# A minibinder for the glutamate mutase S-chain

The target is the glutamate mutase S-chain of *Streptomyces venezuelae*.

Target sequence: MTPSARPQPLRSPEPSRRVLLTTGSSDAHTWNLVHLQLFLEEHGHSVLNLGPCVPEQLLVDTARMTSPDLVVLSSVNGHGHQDGLRAARALRADRKTRTVPMVIGGLLGISPEGAETRTAELLDAGYDEVYADGTPPTALLRRLAGLGGACTGRAAA

Starting binder: GIVEEAGSPEMFLQNPELRKRLKKLLEERLKRAQEELKKALEEAEKKATKEVKVRIAILKRQIEFYKERIKELSQ

The two are predicted to dock like this:
């Protein structure tokens, strides 16, 4: 950046993205959904919150209809691995949603044993990132900023 | 905004001023979802497409979600 005598304008906000947000189970606490929705909205993104325990067909139908930039699954009850696998299989089986970017985070299993295996299985099922429990929500902002077209117009599948 | 002031989801419930502000915010969202549901139901009476039916299902879930959160904040 070359020096300038006049003030530079405030940096433009990151591109606004459309986020489809849900959880897997009824015990995934709904206040985490409220917090995450409001957090993303305060940073300029549009959030469609389907609430907890979304039926797989509704998830797919919504993704087909709204073409989100990112699907986010949040889990706080320890069933995120199983719920995440089901959601990914459903979205990847549908021709129109097969390539939608997906991330999952929160408490994915009850015990620390098998955490690396659960992560590997989720990535293999098609998640683009798997966030460890306790990962701050700013990780989502970095992911959203990195979605295609942000740097060079590269349109990777 | 309210999330930056809270810092965490737990603070929504522990701070009385944040609880009041969150409740008001959710009530506004509930009202908007109810208005959108009314419009979607009217659209479905004219032409019940799959898209309208999906939108109705989403709105009903959101309304129930917001009602339950508001009830909890009122206790």
């Amino acid at each position: 950046m070359t020096p300038s005598a006049r003030p530079q304008p405030l940096r433009s906000p990151e591109p606004s993205r459309r986020v489809l947000l849900t959880t897997g189970s009824s015990d995934a606490h709904t206040w985490n959904l409220v917090h995450l929705q409001l957090f993303l909205e305060e940073h300029g993104h549009s959030v469609l919150n389907l609430g907890p325990c979304v039926p797989e067909q509704l998830l797919v139908d919504t993704a087909r209809m709204t073409s989100p930039d990112l699907v986010v699954l949040s889990s706080v009850n320890g069933h995120g691995h199983q719920d995440g696998l089901r959601a990914a299989r459903a979205l990847r089986a549908d021709r129109k949603t097969r390539t939608v970017p997906m991330v999952i985070g929160g408490l994915l299993g009850i015990s620390p044993e098998g955490a690396e295996t659960r992560t590997a299985e989720l990535l293999d099922a098609g998640y683009d990132e798997v966030y460890a429990d306790g990962t701050p929500p700013t990780a989502l902002l970095r992911r959203l900023a990195g979605l295609g077209g942000a740097c060079t117009g590269r349109a990777a599948a | 905004g309210i999330v930056e002031e809270a810092g965490s989801p737990e603070m929504f419930l522990q701070n009385p001023e944040l609880r009041k502000r969150l409740k008001k915010l959710l009530e506004e969202r509930l009202k908007r979802a109810q208005e959108e549901l009314k419009k979607a139901l009217e659209e479905a009476e004219k032409k019940a497409t799959k898209e309208v039916k999906v939108r109705i299902a989403i709105l009903k879930r959101q309304i129930e979600f917001y009602k339950e959160r508001i009830k909890e904040l009122s206790q």

All structures and binding outcomes here are computed predictions, and none has been measured.

## 1. Mutant E4K

Binder Glu4, in helix 1, lies near the like charge of target Glu42. Per the model, binding after E4K moves neither up nor down, and the starting design remains the baseline. Lys4 only grazes Glu42, which suggests that charge matters little at this position.

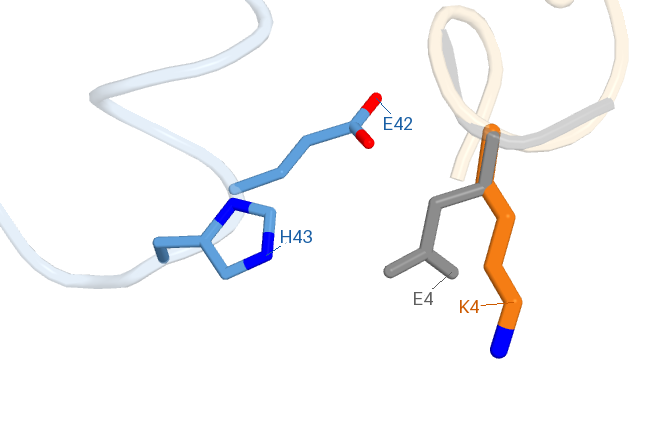
E4K beside target Glu42 and His43, with the old side chain gray, the new one orange and target residues blue. In every panel, a dashed line is a polar contact in that particular model; the text follows the consensus of the predictions, so the two can differ.

## 2. Mutant I2E, S8D

Binder Ile2, in helix 1, makes a backbone hydrogen bond to target Glu42, while loop residue Ser8 brushes target His35. Given both replacements, the binder is predicted to bind worse, so the baseline stands.

Neither new residue keeps a stable contact. Binder Tyr66 gains a hydrogen bond to target Gln37, but binder Val3 loses its packing against target His35, Leu38 and Phe39. Added negative charge near Glu42 may dislodge helix 1, though neither replacement is tested alone.

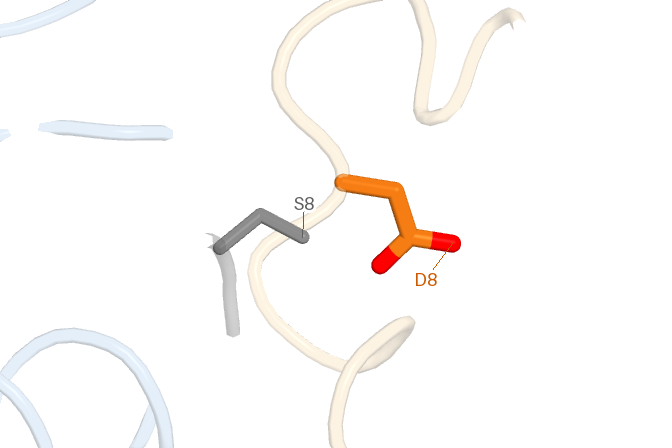
S8D, with the old binder laid onto the new pose and no target residue close enough to be drawn.

## 3. Mutant S8H

Binder Ser8, with its slight touch on target His35, now changes alone. The predicted effect is that binding gets neither stronger nor weaker, and the baseline is kept. His8 is just as peripheral as serine. New contacts of binder Phe12 with target Trp31, and binder Leu22 with target Val34, bring no evident benefit.

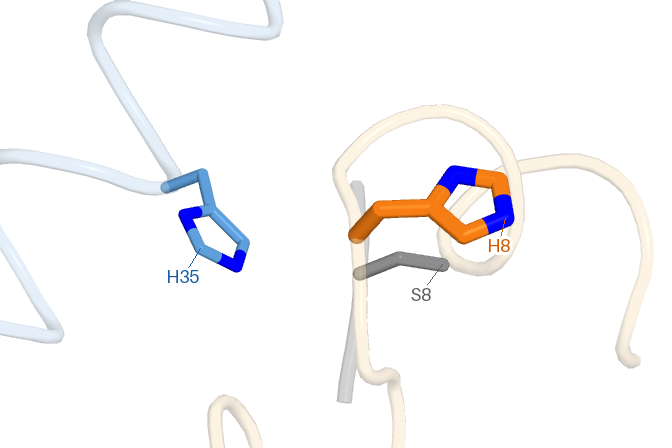
S8H beside target His35.

## 4. Mutant L26F

Binder Leu26, in helix 3, hardly reaches target Trp31. Modelled binding after L26F moves upward, and this mutant becomes the baseline.

Phe26 rests against target Trp31 and Val34. Binder Phe12 also gains both residues, and binder Pro9 meets target Asn32, although binder Leu25 slips off target Leu38. The larger, flat ring probably fills space that leucine leaves open, burying more of this hydrophobic patch.

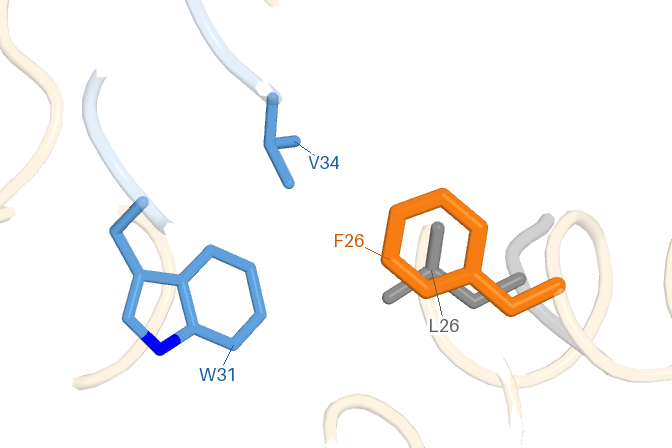
L26F with target Trp31 and Val34.

## 5. Mutant G7Q, E72N

Binder Gly7, in a loop, skims target His35. Binder Glu72, in helix 4, lies against target Trp31 and hydrogen-bonds to it. With these replacements the binder is expected to bind worse, and neither is kept.

Gln7 remains marginal, while the shorter Asn72 loses the bond and most contact with Trp31. That loss may matter, but so may giving up glycine, whose backbone adopts turns that other residues find difficult.

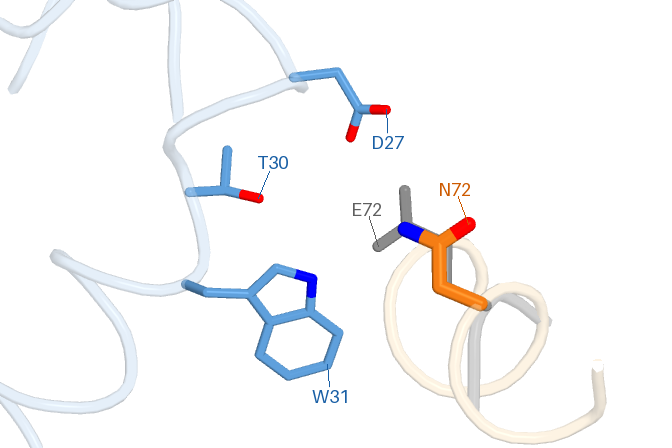
E72N with target Asp27, Thr30 and Trp31.

## 6. Mutant F12L, E72D

Binder Phe12, in helix 2, covers target Trp31, Val34 and His35, and binder Glu72 bonds to Trp31. The computed effect of shrinking both is no real change in binding, so the baseline stays.

Leu12 has no lasting contact, Asp72 touches Trp31 without the bond, and binder Pro9 leaves target Trp31 and Asn32. Binder Glu4 gains a backbone hydrogen bond to target Glu42. The contacts do not readily explain this tolerance, but losing the bond at position 72 evidently need not be costly.

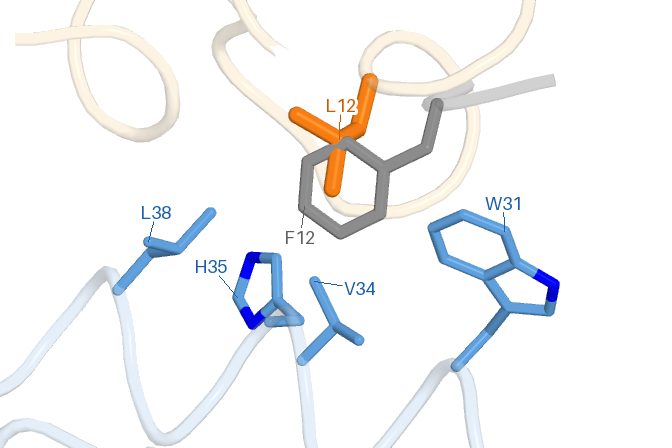
F12L with target Trp31, Val34, His35 and Leu38.

## 7. Mutant S8T

This replacement adds a methyl group to binder Ser8, at the fringe of target His35. Predicted binding holds level, and the baseline is unchanged. Thr8 also makes only glancing contact, so the methyl apparently finds little to bury.

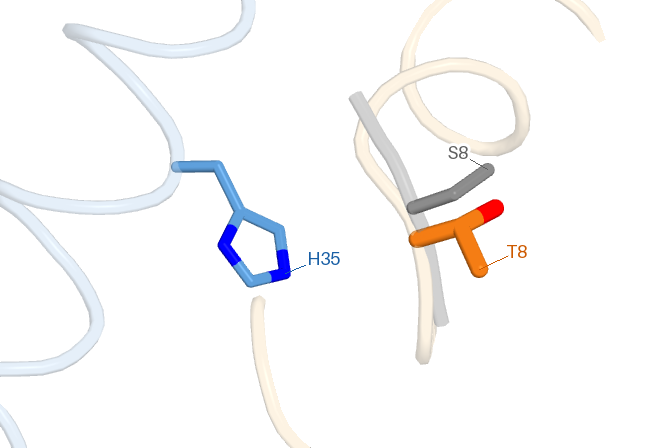
S8T beside target His35.

## 8. Mutant S8Q, F12K

Binder Ser8 borders target His35, and binder Phe12 spans target Trp31, Val34 and His35. Given this pair, the binder is predicted to bind worse, and the baseline is retained.

Gln8 loses contact, Lys12 merely brushes His35, and binder Pro9 leaves target Asn32. Since leucine also loses the ring's contacts without a net penalty, lost packing is an incomplete explanation. A charge beside this hydrophobic patch may be unfavorable, though Gln8 could contribute.

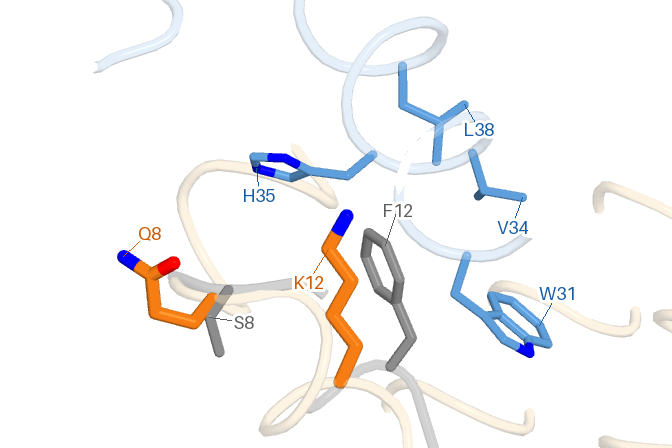
F12K and S8Q with target Trp31, Val34, His35 and Leu38.

## 9. Mutant L13F, L73F

Binder Leu13, in helix 2, and Leu73, in helix 4, both lean on target Trp31. The predicted effect of two phenylalanines is weaker binding, so both leucines stay.

Phe13 keeps its contact, but Phe73 does not. Binder Pro9 and Phe12 lose Trp31 too, and Pro9 leaves target Asn32, while Phe12 gains target Leu38. The extra bulk may upset the close fit around the tryptophan.

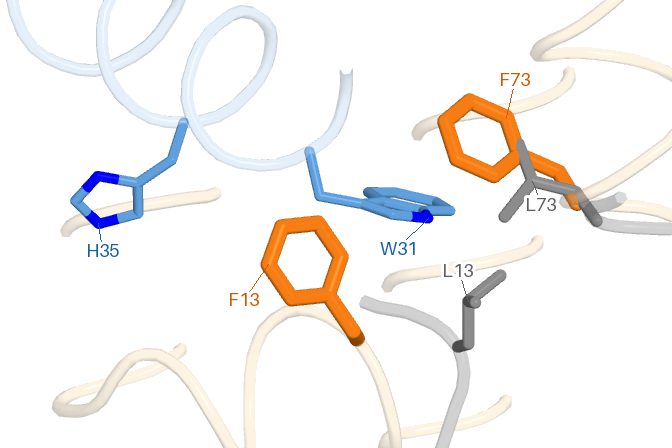
L13F and L73F with target Trp31 and His35.

## 10. Mutant G1S, F12Y

Binder Gly1, at the N-terminus, just reaches target Glu42, and binder Phe12 lies over target Trp31, Val34 and His35. Per the model, binding after these replacements moves upward, and the mutant becomes the baseline.

Ser1 hydrogen-bonds to Glu42. Tyr12 keeps Trp31 and His35, trades Val34 for target Leu38 and adds a hydrogen bond to His35, which binder Val3 no longer covers. Each replacement supplies a hydroxyl near a polar partner, a plausible source of the gain, but their shares cannot be separated.

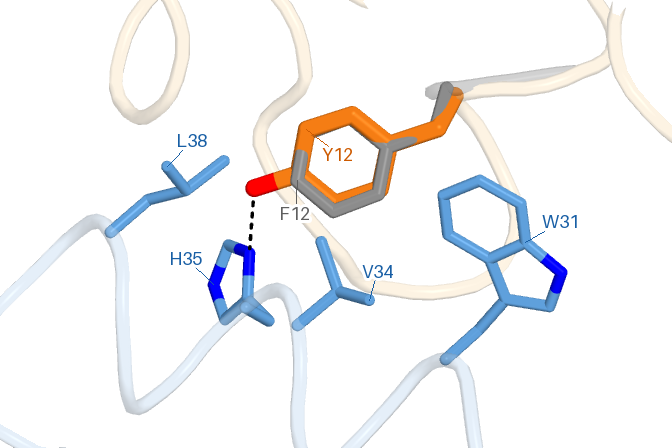
F12Y with target Trp31, Val34, His35 and Leu38.

## 11. Mutant L25D

Binder Leu25, in helix 3, now only skirts target Leu38. Given L25D, the binder is expected to bind no differently, and the baseline holds. Asp25 is equally marginal, presumably exposed enough for its charge to stay in water.

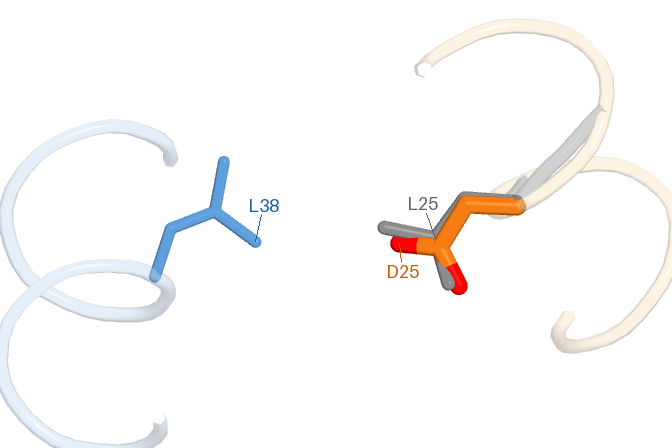
L25D near target Leu38.

## 12. Mutant E51A

Binder Glu51, in helix 4, rests on target Met65. The expected effect of E51A is neither stronger nor weaker binding, and it is not adopted. Ala51 gives up most of the contact, suggesting that this packing contributes little.

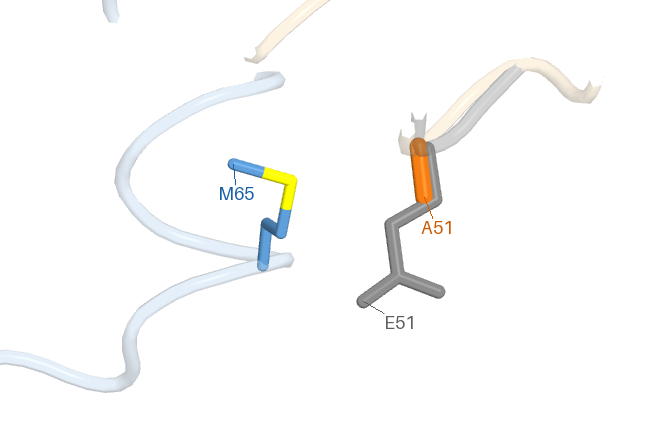
E51A beside target Met65.

## 13. Mutant L73R

Binder Leu73 sits against target Trp31. Computed binding after L73R moves downward, so the baseline keeps its leucine.

Arg73 makes no persistent contact. Binder Glu72 loses its packing against Trp31, Tyr12 leaves target Leu38, and Ile2 loses its backbone bond to target Glu42. Arginine can stack on tryptophan, yet here, like phenylalanine, it does not settle there. A compact aliphatic side chain seems to fit better.

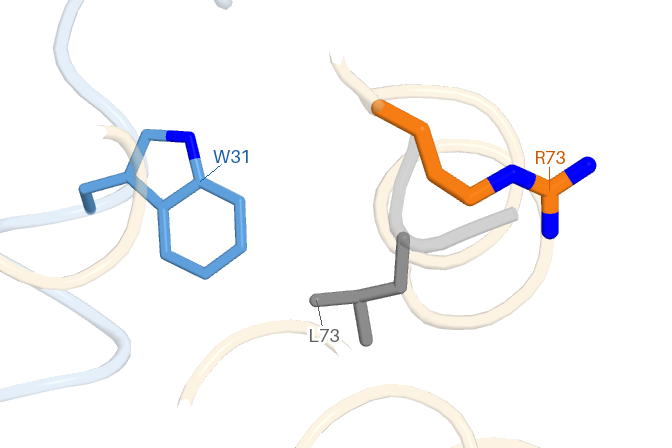
L73R near target Trp31.

## 14. Mutant R55A, I58V

In helix 4, binder Arg55 grazes target Met65, while binder Ile58 nestles against target Leu48, Leu50 and Thr62. With both trimmed, the binder is predicted to bind about as well, and the baseline stands. Ala55 stays peripheral and Val58 retains only Leu50, which may be enough hydrophobic contact here.

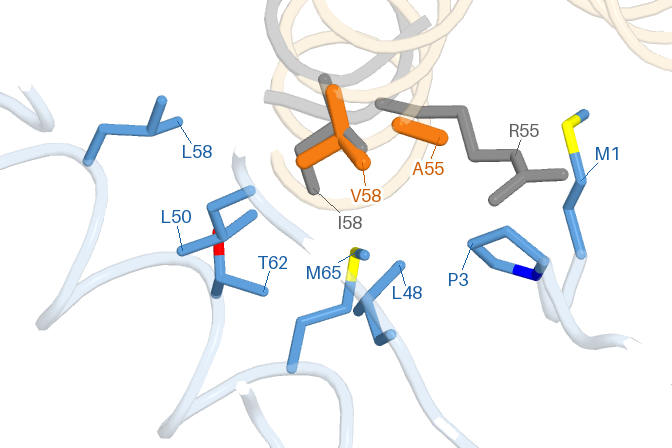
I58V and R55A with target residues including Leu48, Leu50, Thr62 and Met65.

## 15. Mutant I2V, E51Y

Binder Ile2 makes its backbone bond to target Glu42, and binder Glu51 touches target Met65. The modelled effect of the pair is unchanged binding, so neither is carried forward.

Val2 loses the bond and only brushes target Leu38 and Glu42, while Tyr51 keeps contact with Met65. Binder Val3 regains target His35, and binder Glu72 loses packing against target Trp31. These shifts may be minor or may cancel.

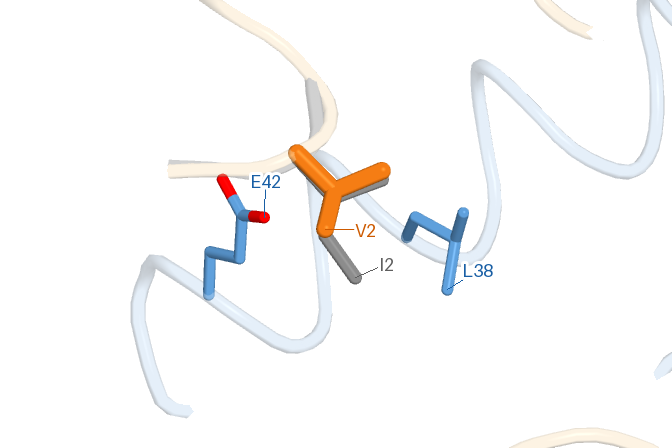
I2V with target Leu38 and Glu42.

## 16. Mutant K50M

Binder Lys50, in helix 4, forms a salt bridge with target Asp61. Per the model, binding after K50M neither rises nor falls, and the baseline remains. Met50 has no stable target contact. The bridge is probably worth little because water competes well for exposed charges.

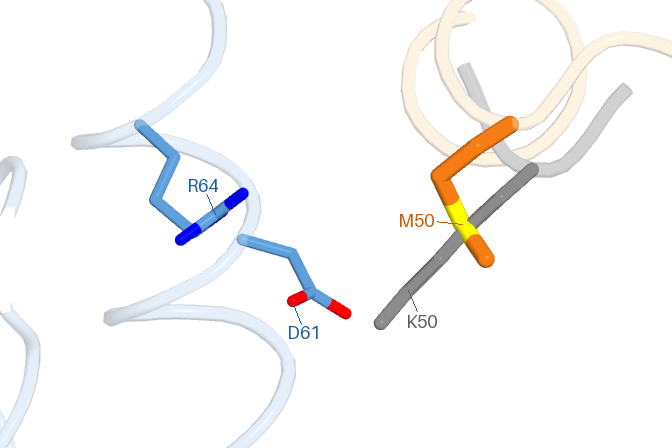
K50M near target Asp61 and Arg64.

## 17. Mutant G7R, L13F

Binder Gly7 borders target His35, and binder Leu13 lies against target Trp31. Given both replacements, the binder is expected to bind worse, and neither is kept.

Arg7 stays marginal and Phe13 still meets Trp31, while binder Phe65 loses target Leu33. The contacts offer no clear cause. Replacing Gly7 and introducing Phe13 each recur in mutants predicted to be weaker, but always alongside another change.

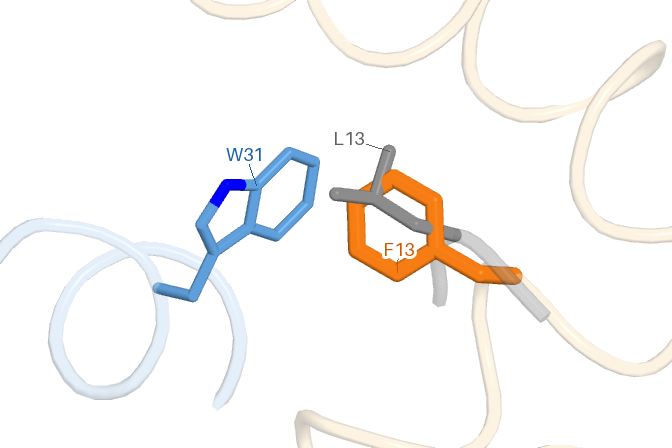
L13F beside target Trp31.

## 18. Mutant V3I, Y12W

Binder Val3 contacts target Leu38, Phe39 and Glu42, with a backbone bond to Glu42. Binder Tyr12 contacts target Trp31, His35 and Leu38, and hydrogen-bonds to His35. The predicted effect of enlarging both is weaker binding, so the baseline stays.

Ile3 adds His35, Trp12 adds target Val34, and binder Leu25 regains Leu38. However, both hydrogen bonds disappear, binder Pro9 leaves target Asn32, and binder Leu22 leaves Trp31. Broader packing apparently fails to repay these losses, though either replacement could be responsible.

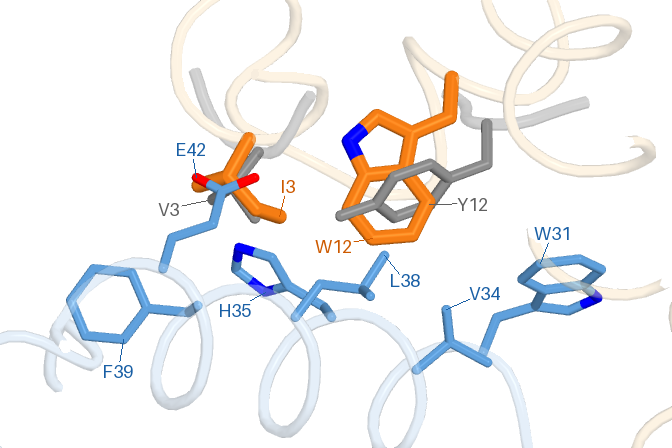
V3I and Y12W with target Trp31, Val34, His35, Leu38, Phe39 and Glu42.

## What the target asks of a binder

The best design is mutant 10, which carries G1S, F12Y and L26F. It is predicted to bind far better than the starting design, with a confidently modelled interface.

Final binder: SIVEEAGSPEMYLQNPELRKRLKKLFEERLKRAQEELKKALEEAEKKATKEVKVRIAILKRQIEFYKERIKELSQ

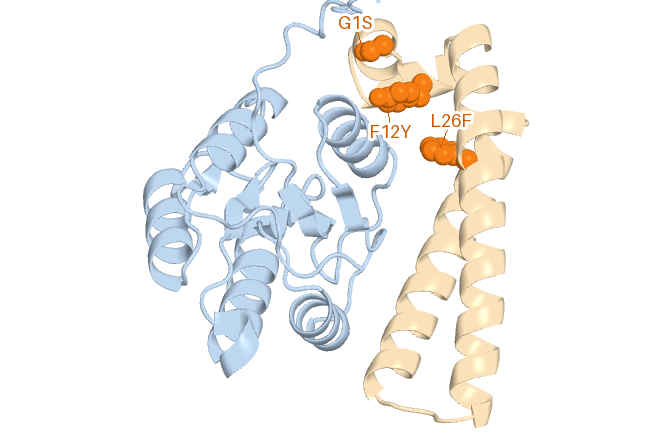
The final complex, with the target pale blue, the binder pale orange and side chains that differ from the start as orange spheres.

The predictions favor a close hydrophobic fit around target Trp31 and Val34. Binder Phe26 is the only replacement that improves modelled binding on its own, and Pro9, Leu13, Leu22, Glu72 and Leu73 also surround the tryptophan. They further favor the pairing of binder Tyr12 and Ser1, which hydrogen-bond to target His35 and Glu42, with Val3 against target Leu38 and Phe39.

Other binder contacts persist but go untested. Arg29 pairs with target Glu41, Arg61 bonds to the target backbone at Leu50, Pro52 and Cys53, and Phe65 and Arg69 cover the region around target Thr30 and Val34. Binder positions 4, 8, 25, 50, 51, 55 and 58 accept at least some changes with little predicted effect.

The predictions disfavor arginine at binder position 73. Less certainly, because these changes come in pairs, they argue against phenylalanine at 13 or 73, lysine or tryptophan at 12, isoleucine at 3, acids at 2 and 8, asparagine at 72, and replacing Gly7.